Fitting a nanobody to a sheet of mixed chemistry

A β-sheet that exposes hydrophobic side chains beside charged ones poses a double problem: a binder must cover the former without leaving the latter buried and unpaired. The target here, an RNA-binding protein from Alphaproteobacteria, presents such a surface. Every structure and outcome below comes from computational prediction rather than measurement.

Target sequence: MTAATAASDPSRADKGQRLDKWLWQARFFKTRTIAAKFVSDGNVRVSRGDATARLDKPSASVRPGDVIVFTRNERLRIIHILACAERRGPASEAQTLYEDRSPPPPKEE

Starting nanobody: EVQLVESGGGVVQPGGSLRLSCAASGFTRIPNIMYWYRQAAGIERELIASIDDGGYADYVDSVKGRFTISRDNSENTMYLQMNSLRAEDTGLYYCAALRFYSTYYEELYWGQGTLVTVSS

Structure prediction before any mutation:
């Protein structure tokens, strides 16, 4: 029995997304150029399983299930990738791309 | 049981130096990334430096050139060499460790803090 033709392309779903583009689509950076420089400077680590690797190529692939770790504006970010977008949507849509497990900011006292 | 224990805090004059240590125990593998944070009274806790298990270090601008983070993976101990200390460096210094166990499970561990006071 050969595989039936599917409406979706599973090889597309499995390929992931460029890290710089994902960060921009998720609205962590205002422009893709800023995101690419941030990545190329060695600021982002990705966890898959129990291993962590520095990703210093902006074109490096990330996919749902990856965890990205970086520091920006003196705050640690621990971001679980839930989806890869086709476009850069509004902030409410961008927030659906990830689960934010970053330590909370301290309360003002 | 995982523990992070900071030591080396104390009172120094401006321009002085201190070396902080964070001994990590109870991990089945060394932490993937370790961090130094500090917290002054009435101010948010801030990340100041990080180092991964391959030795790649990163710093916030306010400490670059004055502080050096390092780790000894064989002793599972992280250090912070603090030089040219200023009054604004006063605060509680916390060690933190990030350990990834699987694709869906990571934990961030904290120490209790060691107090650094910079005053004349």
């Amino acid at each position: 029995m050969t595989a039936a033709t599917a409406a979706s392309d599973p090889s597309r779903a499995d390929k992931g997304q460029r890290l710089d583009k994902w960060l921009w689509q998720a609205r962590f950076f205002k422009t893709r150029t800023i995101a690419a420089k941030f990545v190329s400077d060695g600021n982002v680590r990705v966890s898959r399983g129990d291993a962590t690797a520095r990703l210093d190529k902006p074109s490096a692939s990330v996919r749902p299930g990856d965890v990205i770790v970086f520091t920006r504006n003196e705050r640690l970010r621990i971001i679980h990738i839930l989806a890869c977008a086709e476009r850069r949507g509004p902030a409410s849509e961008a927030q659906t791309l990830y689960e934010d497990r970053s330590p909370p900011p301290p309360k003002e006292e | 049981e995982v523990q992070l224990v900071e030591s080396g805090g104390g009172v120094v004059q401006p321009g002085g130096s201190l070396r902080l240590s964070c001994a990590a125990s109870g991990f089945t593998r060394i932490p993937n990334i370790m961090y130094w944070y500090r917290q002054a009274a009435g101010i948010e806790r801030e990340l100041i430096a990080s180092i991964d298990d391959g030795g790649y270090a990163d710093y916030v601008d306010s400490v670059k050139g004055r502080f050096t983070i390092s780790r000894d993976n064989s002793e599972n101990t992280m250090y912070l060499q603090m030089n040219s200390l200023r009054a604004e460096d006063t605060g509680l210094y916390y060690c933190a460790a990030l350990r990834f166990y699987s694709t869906y499970y990571e934990e961030l561990y904290w120490g209790q803090g060691t107090l650094v006071t910079v005053s004349s």

Numbering is sequential along each chain, not by an antibody scheme. Initially, binder Tyr35, Leu98, Phe100 and Leu108 cover target Val67, Val69, Leu76 and Ile78. Binder Asp52 and Arg29 form salt bridges with target Arg45 and Asp50, respectively. Each mutant is built on and compared with the baseline, the best design so far, and mutations are carried forward only where stated.

Y56G/S102R/T103V leaves predicted binding essentially unchanged. Binder position 56 trades ring packing on target Arg54 for a backbone hydrogen bond to target Arg45. Binder Arg102 gains a salt bridge to target Asp50, while position 103 lets go of target Gly65. Gains and losses may cancel.

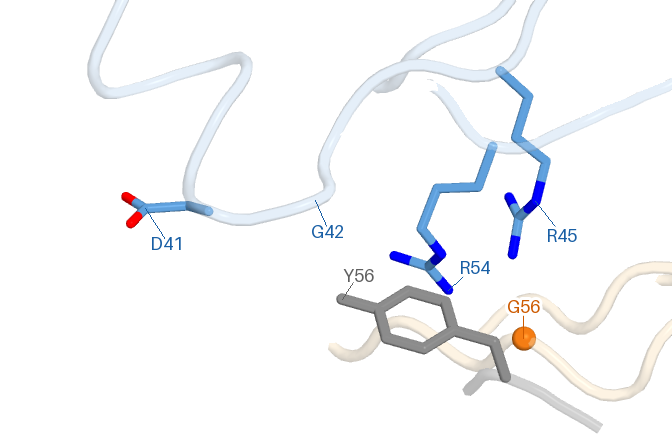
Y56G near target Arg45 and Arg54, with the old side chain gray, the new orange and target residues blue. Only one of the repeated predictions is pictured each time, with dashes for its possible hydrogen bonds; some don't hold up in repeat predictions, and the text doesn't count them.

D52W/F100Y is expected to reduce affinity sharply. It removes the acid paired with target Arg45 and adds a hydroxyl to the ring covering target Val67 and Val69. Either could be costly, but no reliable pose emerges to distinguish them.

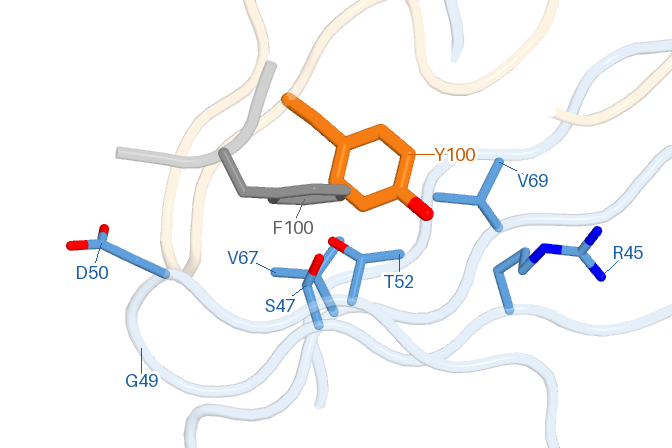
F100Y among target Ser47, Asp50, Val67 and Val69.

D58G/Y101F is a far poorer predicted binder. Binder Asp58 and Tyr101 only graze target Asn43 and Asp50, respectively, and the mutant cannot be placed with confidence, so the contacts leave this loss unexplained.

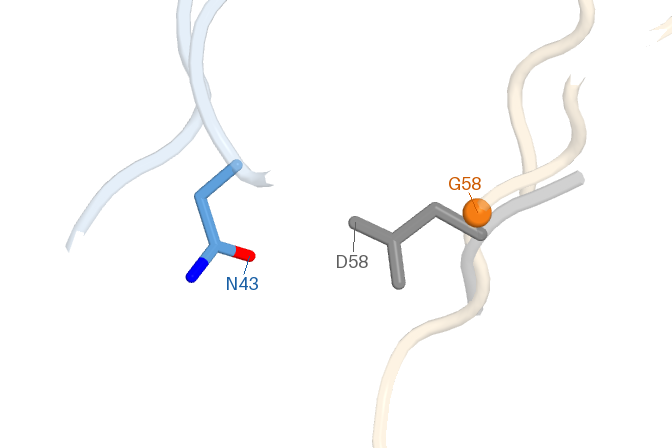
D58G beside target Asn43.

With D52W/Y56R/Y104V, the modelled interface deteriorates greatly. Its pose is uncertain, but losing binder Asp52 and adding an arginine near target Arg45 and Arg54 plausibly turns attraction into repulsion. The original binder Tyr104 merely brushes target Arg101.

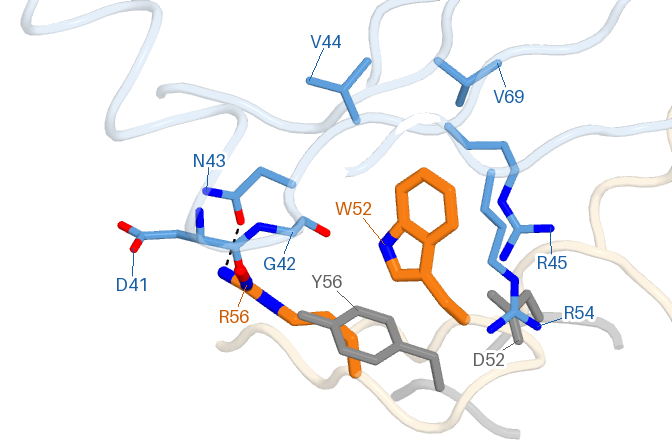
Y56R and D52W near target Arg45, Arg54 and Val69.

Y56F/E106N is also expected to reduce affinity greatly. The ring against target Arg54 loses its hydroxyl, and the glutamate hydrogen-bonded to target His80 becomes shorter and neutral. With no dependable pose, neither mutation can be singled out.

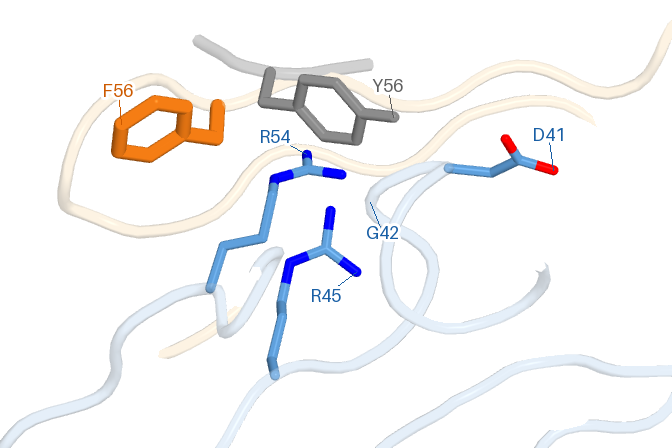
Y56F near target Arg45 and Arg54.

S102Y makes a poorer predicted binder. The serine lightly touches target Gly49 and Asp50. A bulky ring may fit badly beside this loop, although arginine is tolerated in the first mutant and the tyrosine's placement is uncertain.

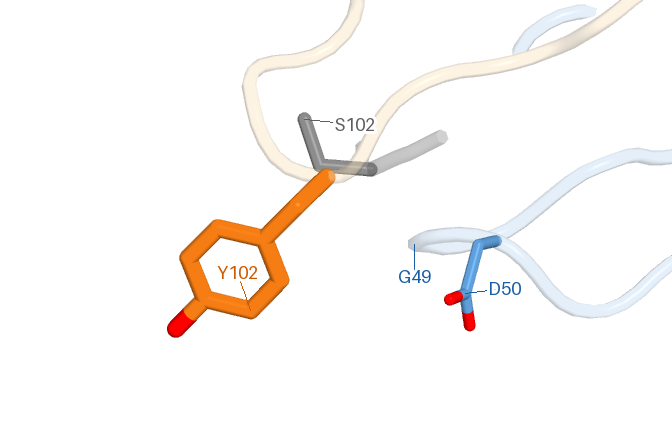
S102Y beside target Gly49 and Asp50.

I33T leaves the modelled interface about as good as before. Isoleucine rests on target Arg45 and Val69, whereas the smaller threonine scarcely reaches Arg45. New packing between binder Tyr104 and target Leu82 may compensate.

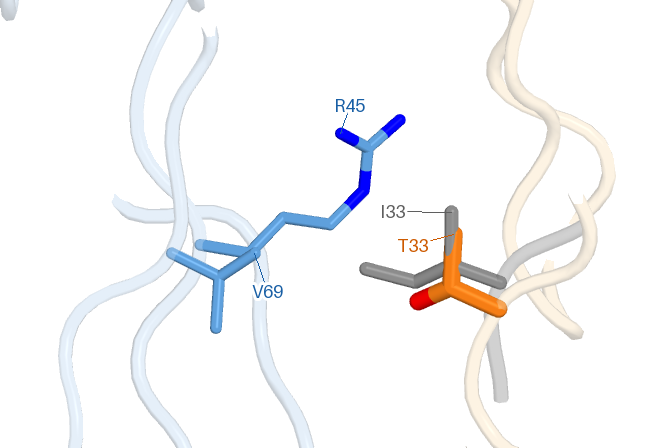
I33T beside target Arg45 and Val69.

F100L/S102K/E106K yields a much poorer predicted binder. No convincing pose remains. The mutant gives up the ring spanning target Ser47, Asp50, Val67 and Val69, reverses the charge facing target His80 and adds a lysine near Asp50, so several causes are possible.

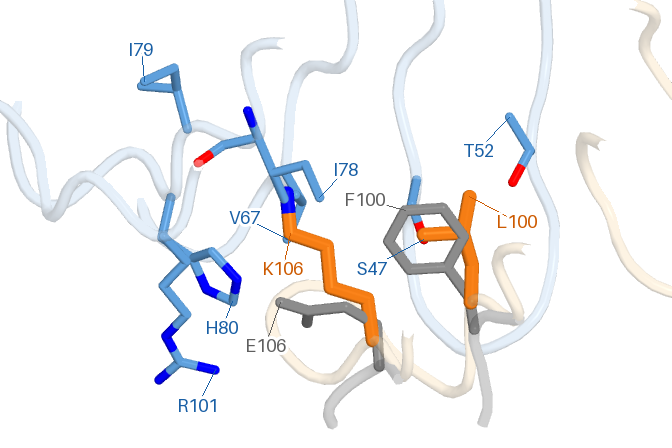
F100L and E106K laid onto the baseline pose, near target Ser47, Val67, His80 and Arg101.

Under D52W/Y56H/E106Y, the modelled interface deteriorates severely. The partners of target Arg45, Arg54 and His80 all change, and their new contacts are unresolved. Three mutants with D52W have now fared badly, which casts suspicion on it without isolating it.

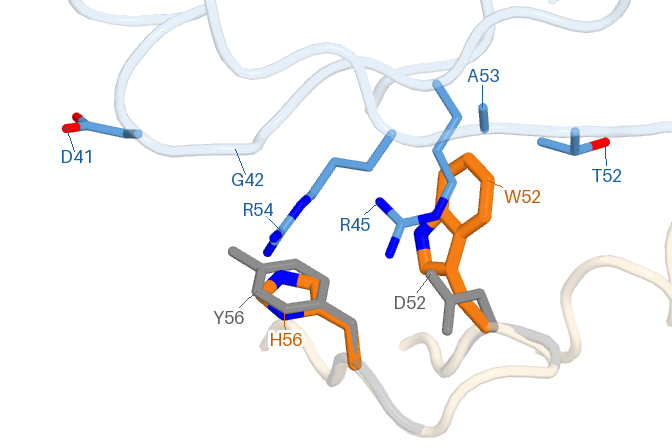
Y56H and D52W laid onto the baseline pose, near target Arg45 and Arg54.

L108F is expected to enhance affinity, and it enters the baseline. Both side chains lie against target Leu76 and Pro103. The larger, flat ring probably covers this nonpolar patch more fully, and aromatic faces often pack well on proline.

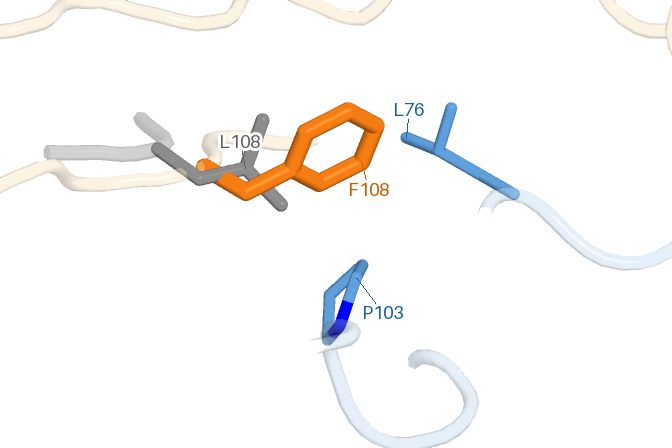
L108F against target Leu76 and Pro103.

D52T/D58W/L98I is a poorer predicted binder than this new baseline. It loses the salt bridge from binder Asp52 to target Arg45, and another that binder Asp58 now makes to target Arg54. Binder position 98 leaves target Val69 and Ile78, and the nanobody sits differently, with its Thr52 against target His80.

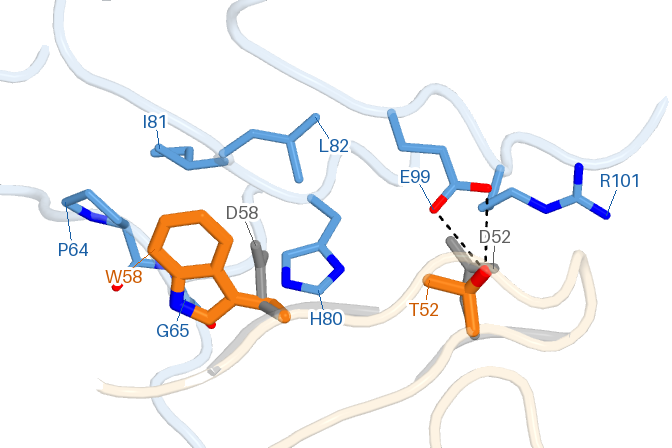
D58W and D52T near target His80, Leu82 and Arg101, with the old binder laid onto the new pose.

With D52Y/L98V, the modelled interface deteriorates. Tyrosine still touches target Arg45 but cannot pair with its charge, and the shorter valine keeps target Ile78 but loses Val69. The pose shifts, breaking the bridge from binder Asp58 to target Arg54. New contacts with target Pro106 and Gly65 apparently fail to compensate.

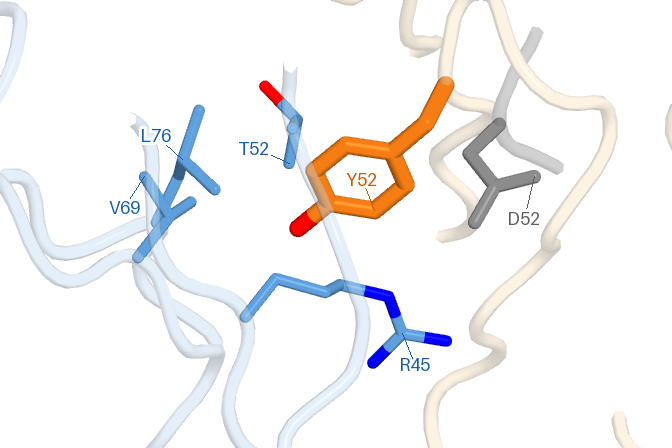
D52Y with target Arg45, Thr52, Val69 and Leu76.

I33L/R99K gives a better predicted binder, and both mutations join L108F in the baseline. Binder position 33 still lies against target Arg45, position 99 still only skims target Asp50, and binder Asp58 loses its bridge to target Arg54. Leucine may fit the arginine's carbon chain better, but the contacts offer no clear explanation.

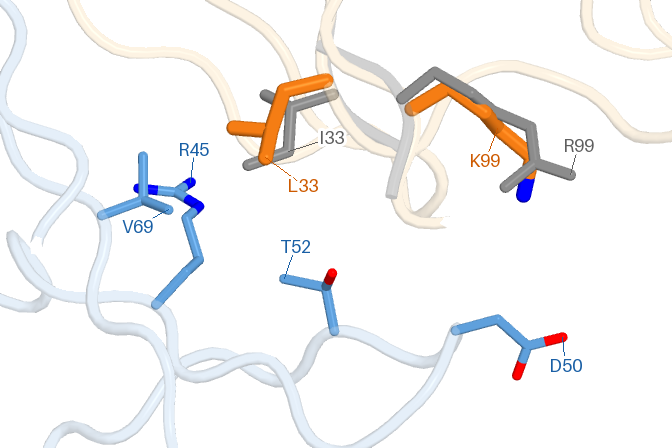
I33L and R99K near target Arg45 and Asp50.

S102G/T103S/E106D is expected to reduce affinity. Aspartate preserves the glutamate's hydrogen bond to target His80 and its salt bridge, present in this baseline, to target Arg101. The other two positions remain marginal contacts near target Gly49. So little changes that the cause is unclear, though glycine may loosen the binder's CDR3 loop.

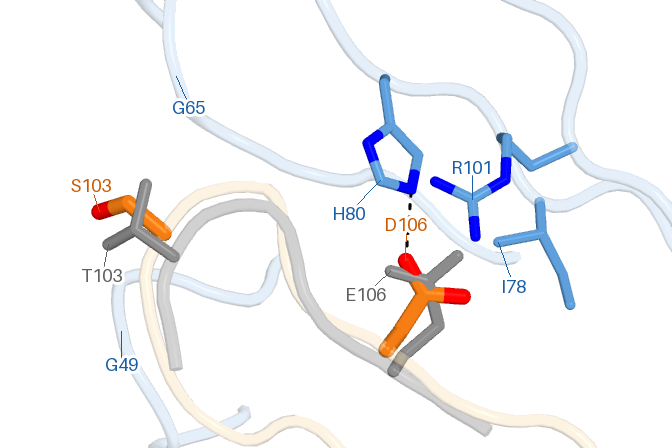
E106D and T103S with target Gly49, His80 and Arg101.

D53N/D58N is a far poorer predicted binder. Binder Asp58, now paired with target Arg45, exchanges that salt bridge for a hydrogen bond, while position 53 has no stable contact either way. Because amides nearly preserve the acids' shape, the result suggests that negative charge matters here.

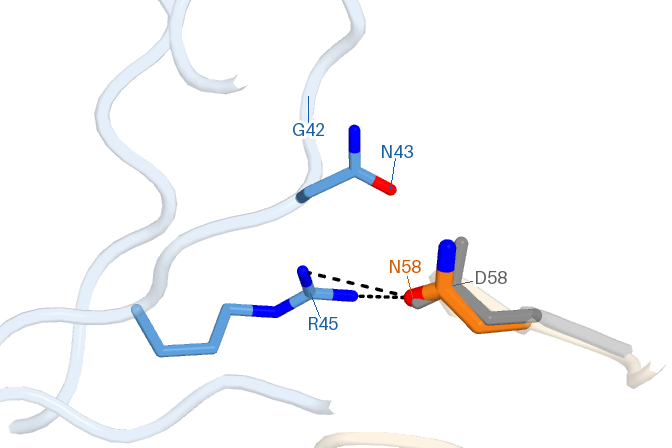
D58N near target Asn43 and Arg45.

Y35F/F108Y makes the modelled interface deteriorate. Both binder rings stay on target Leu76, and position 108 keeps target Pro103. One hydroxyl is removed and another added, perhaps at a cost in desolvation, but the unchanged contacts cannot show which matters.

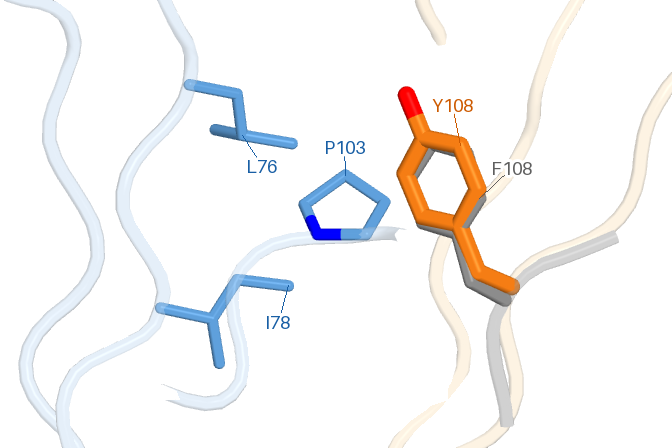
F108Y beside target Leu76, Ile78 and Pro103.

With R29I/I30A/E106H, the modelled interface improves, and all three mutations are kept. Histidine gives up the bridge to target Arg101 but retains the hydrogen bond to target His80 and nestles against Val67, Ile78 and His80. Binder position 29 loses its bridge to target Asp50, binder Asn32 loses its hydrogen bonds to the target, and position 30 still makes no steady contact. Elsewhere, binder Asp53 pairs with target Arg45, and binder Asp61 replaces Glu46 as the acid near target Glu74, adding a backbone hydrogen bond. The histidine's packing is a plausible source of the gain, though it is never tested alone.

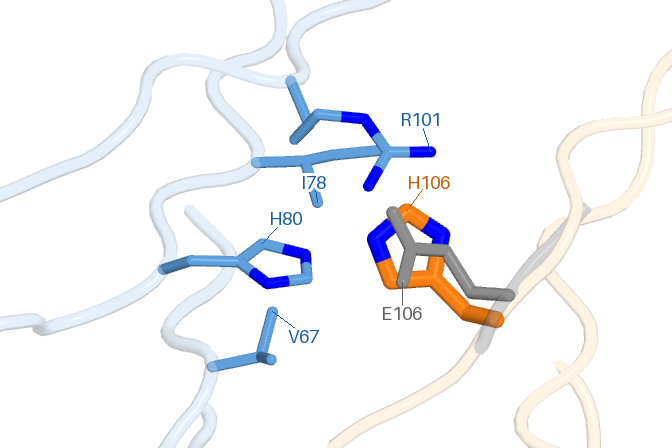
E106H among target Val67, Ile78, His80 and Arg101.

The best design overall is therefore R29I/I30A/I33L/R99K/E106H/L108F, a far better predicted binder than the start, with a confidently modelled interface.

Final sequence: EVQLVESGGGVVQPGGSLRLSCAASGFTIAPNLMYWYRQAAGIERELIASIDDGGYADYVDSVKGRFTISRDNSENTMYLQMNSLRAEDTGLYYCAALKFYSTYYHEFYWGQGTLVTVSS

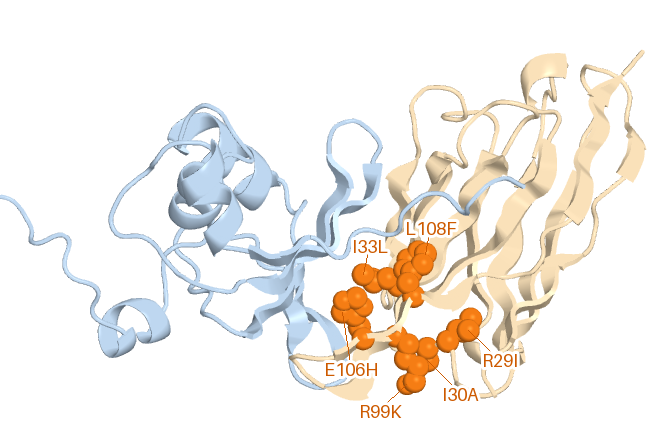
The whole final complex, with the target pale blue, the binder pale orange and mutated side chains as orange spheres.

For this target, the predictions favor broad hydrophobic cover of the strands: binder Phe100 over target Val67 and Val69, binder Leu98 over target Val69 and Ile78, and binder Tyr35 on target Leu76. Phenylalanine at binder position 108, against target Leu76 and Pro103, has the most direct support, being the only gain from a single mutation. At binder position 106, the favored design has a histidine that both packs and hydrogen-bonds to target His80.

Opposite target Arg45 and Arg54, the predictions favor an acidic CDR2, with binder Asp52 bridging both arginines, Asp53 pairing with Arg45 and Asp58 retained, while binder Leu33 lies against Arg45. They discourage neutralizing those acids or replacing them with aromatics, shrinking binder Leu98 or Phe100, and placing tyrosine at binder position 102. Except for that tyrosine, these cautions rest on combined mutations, so the responsibility of any one position remains an inference.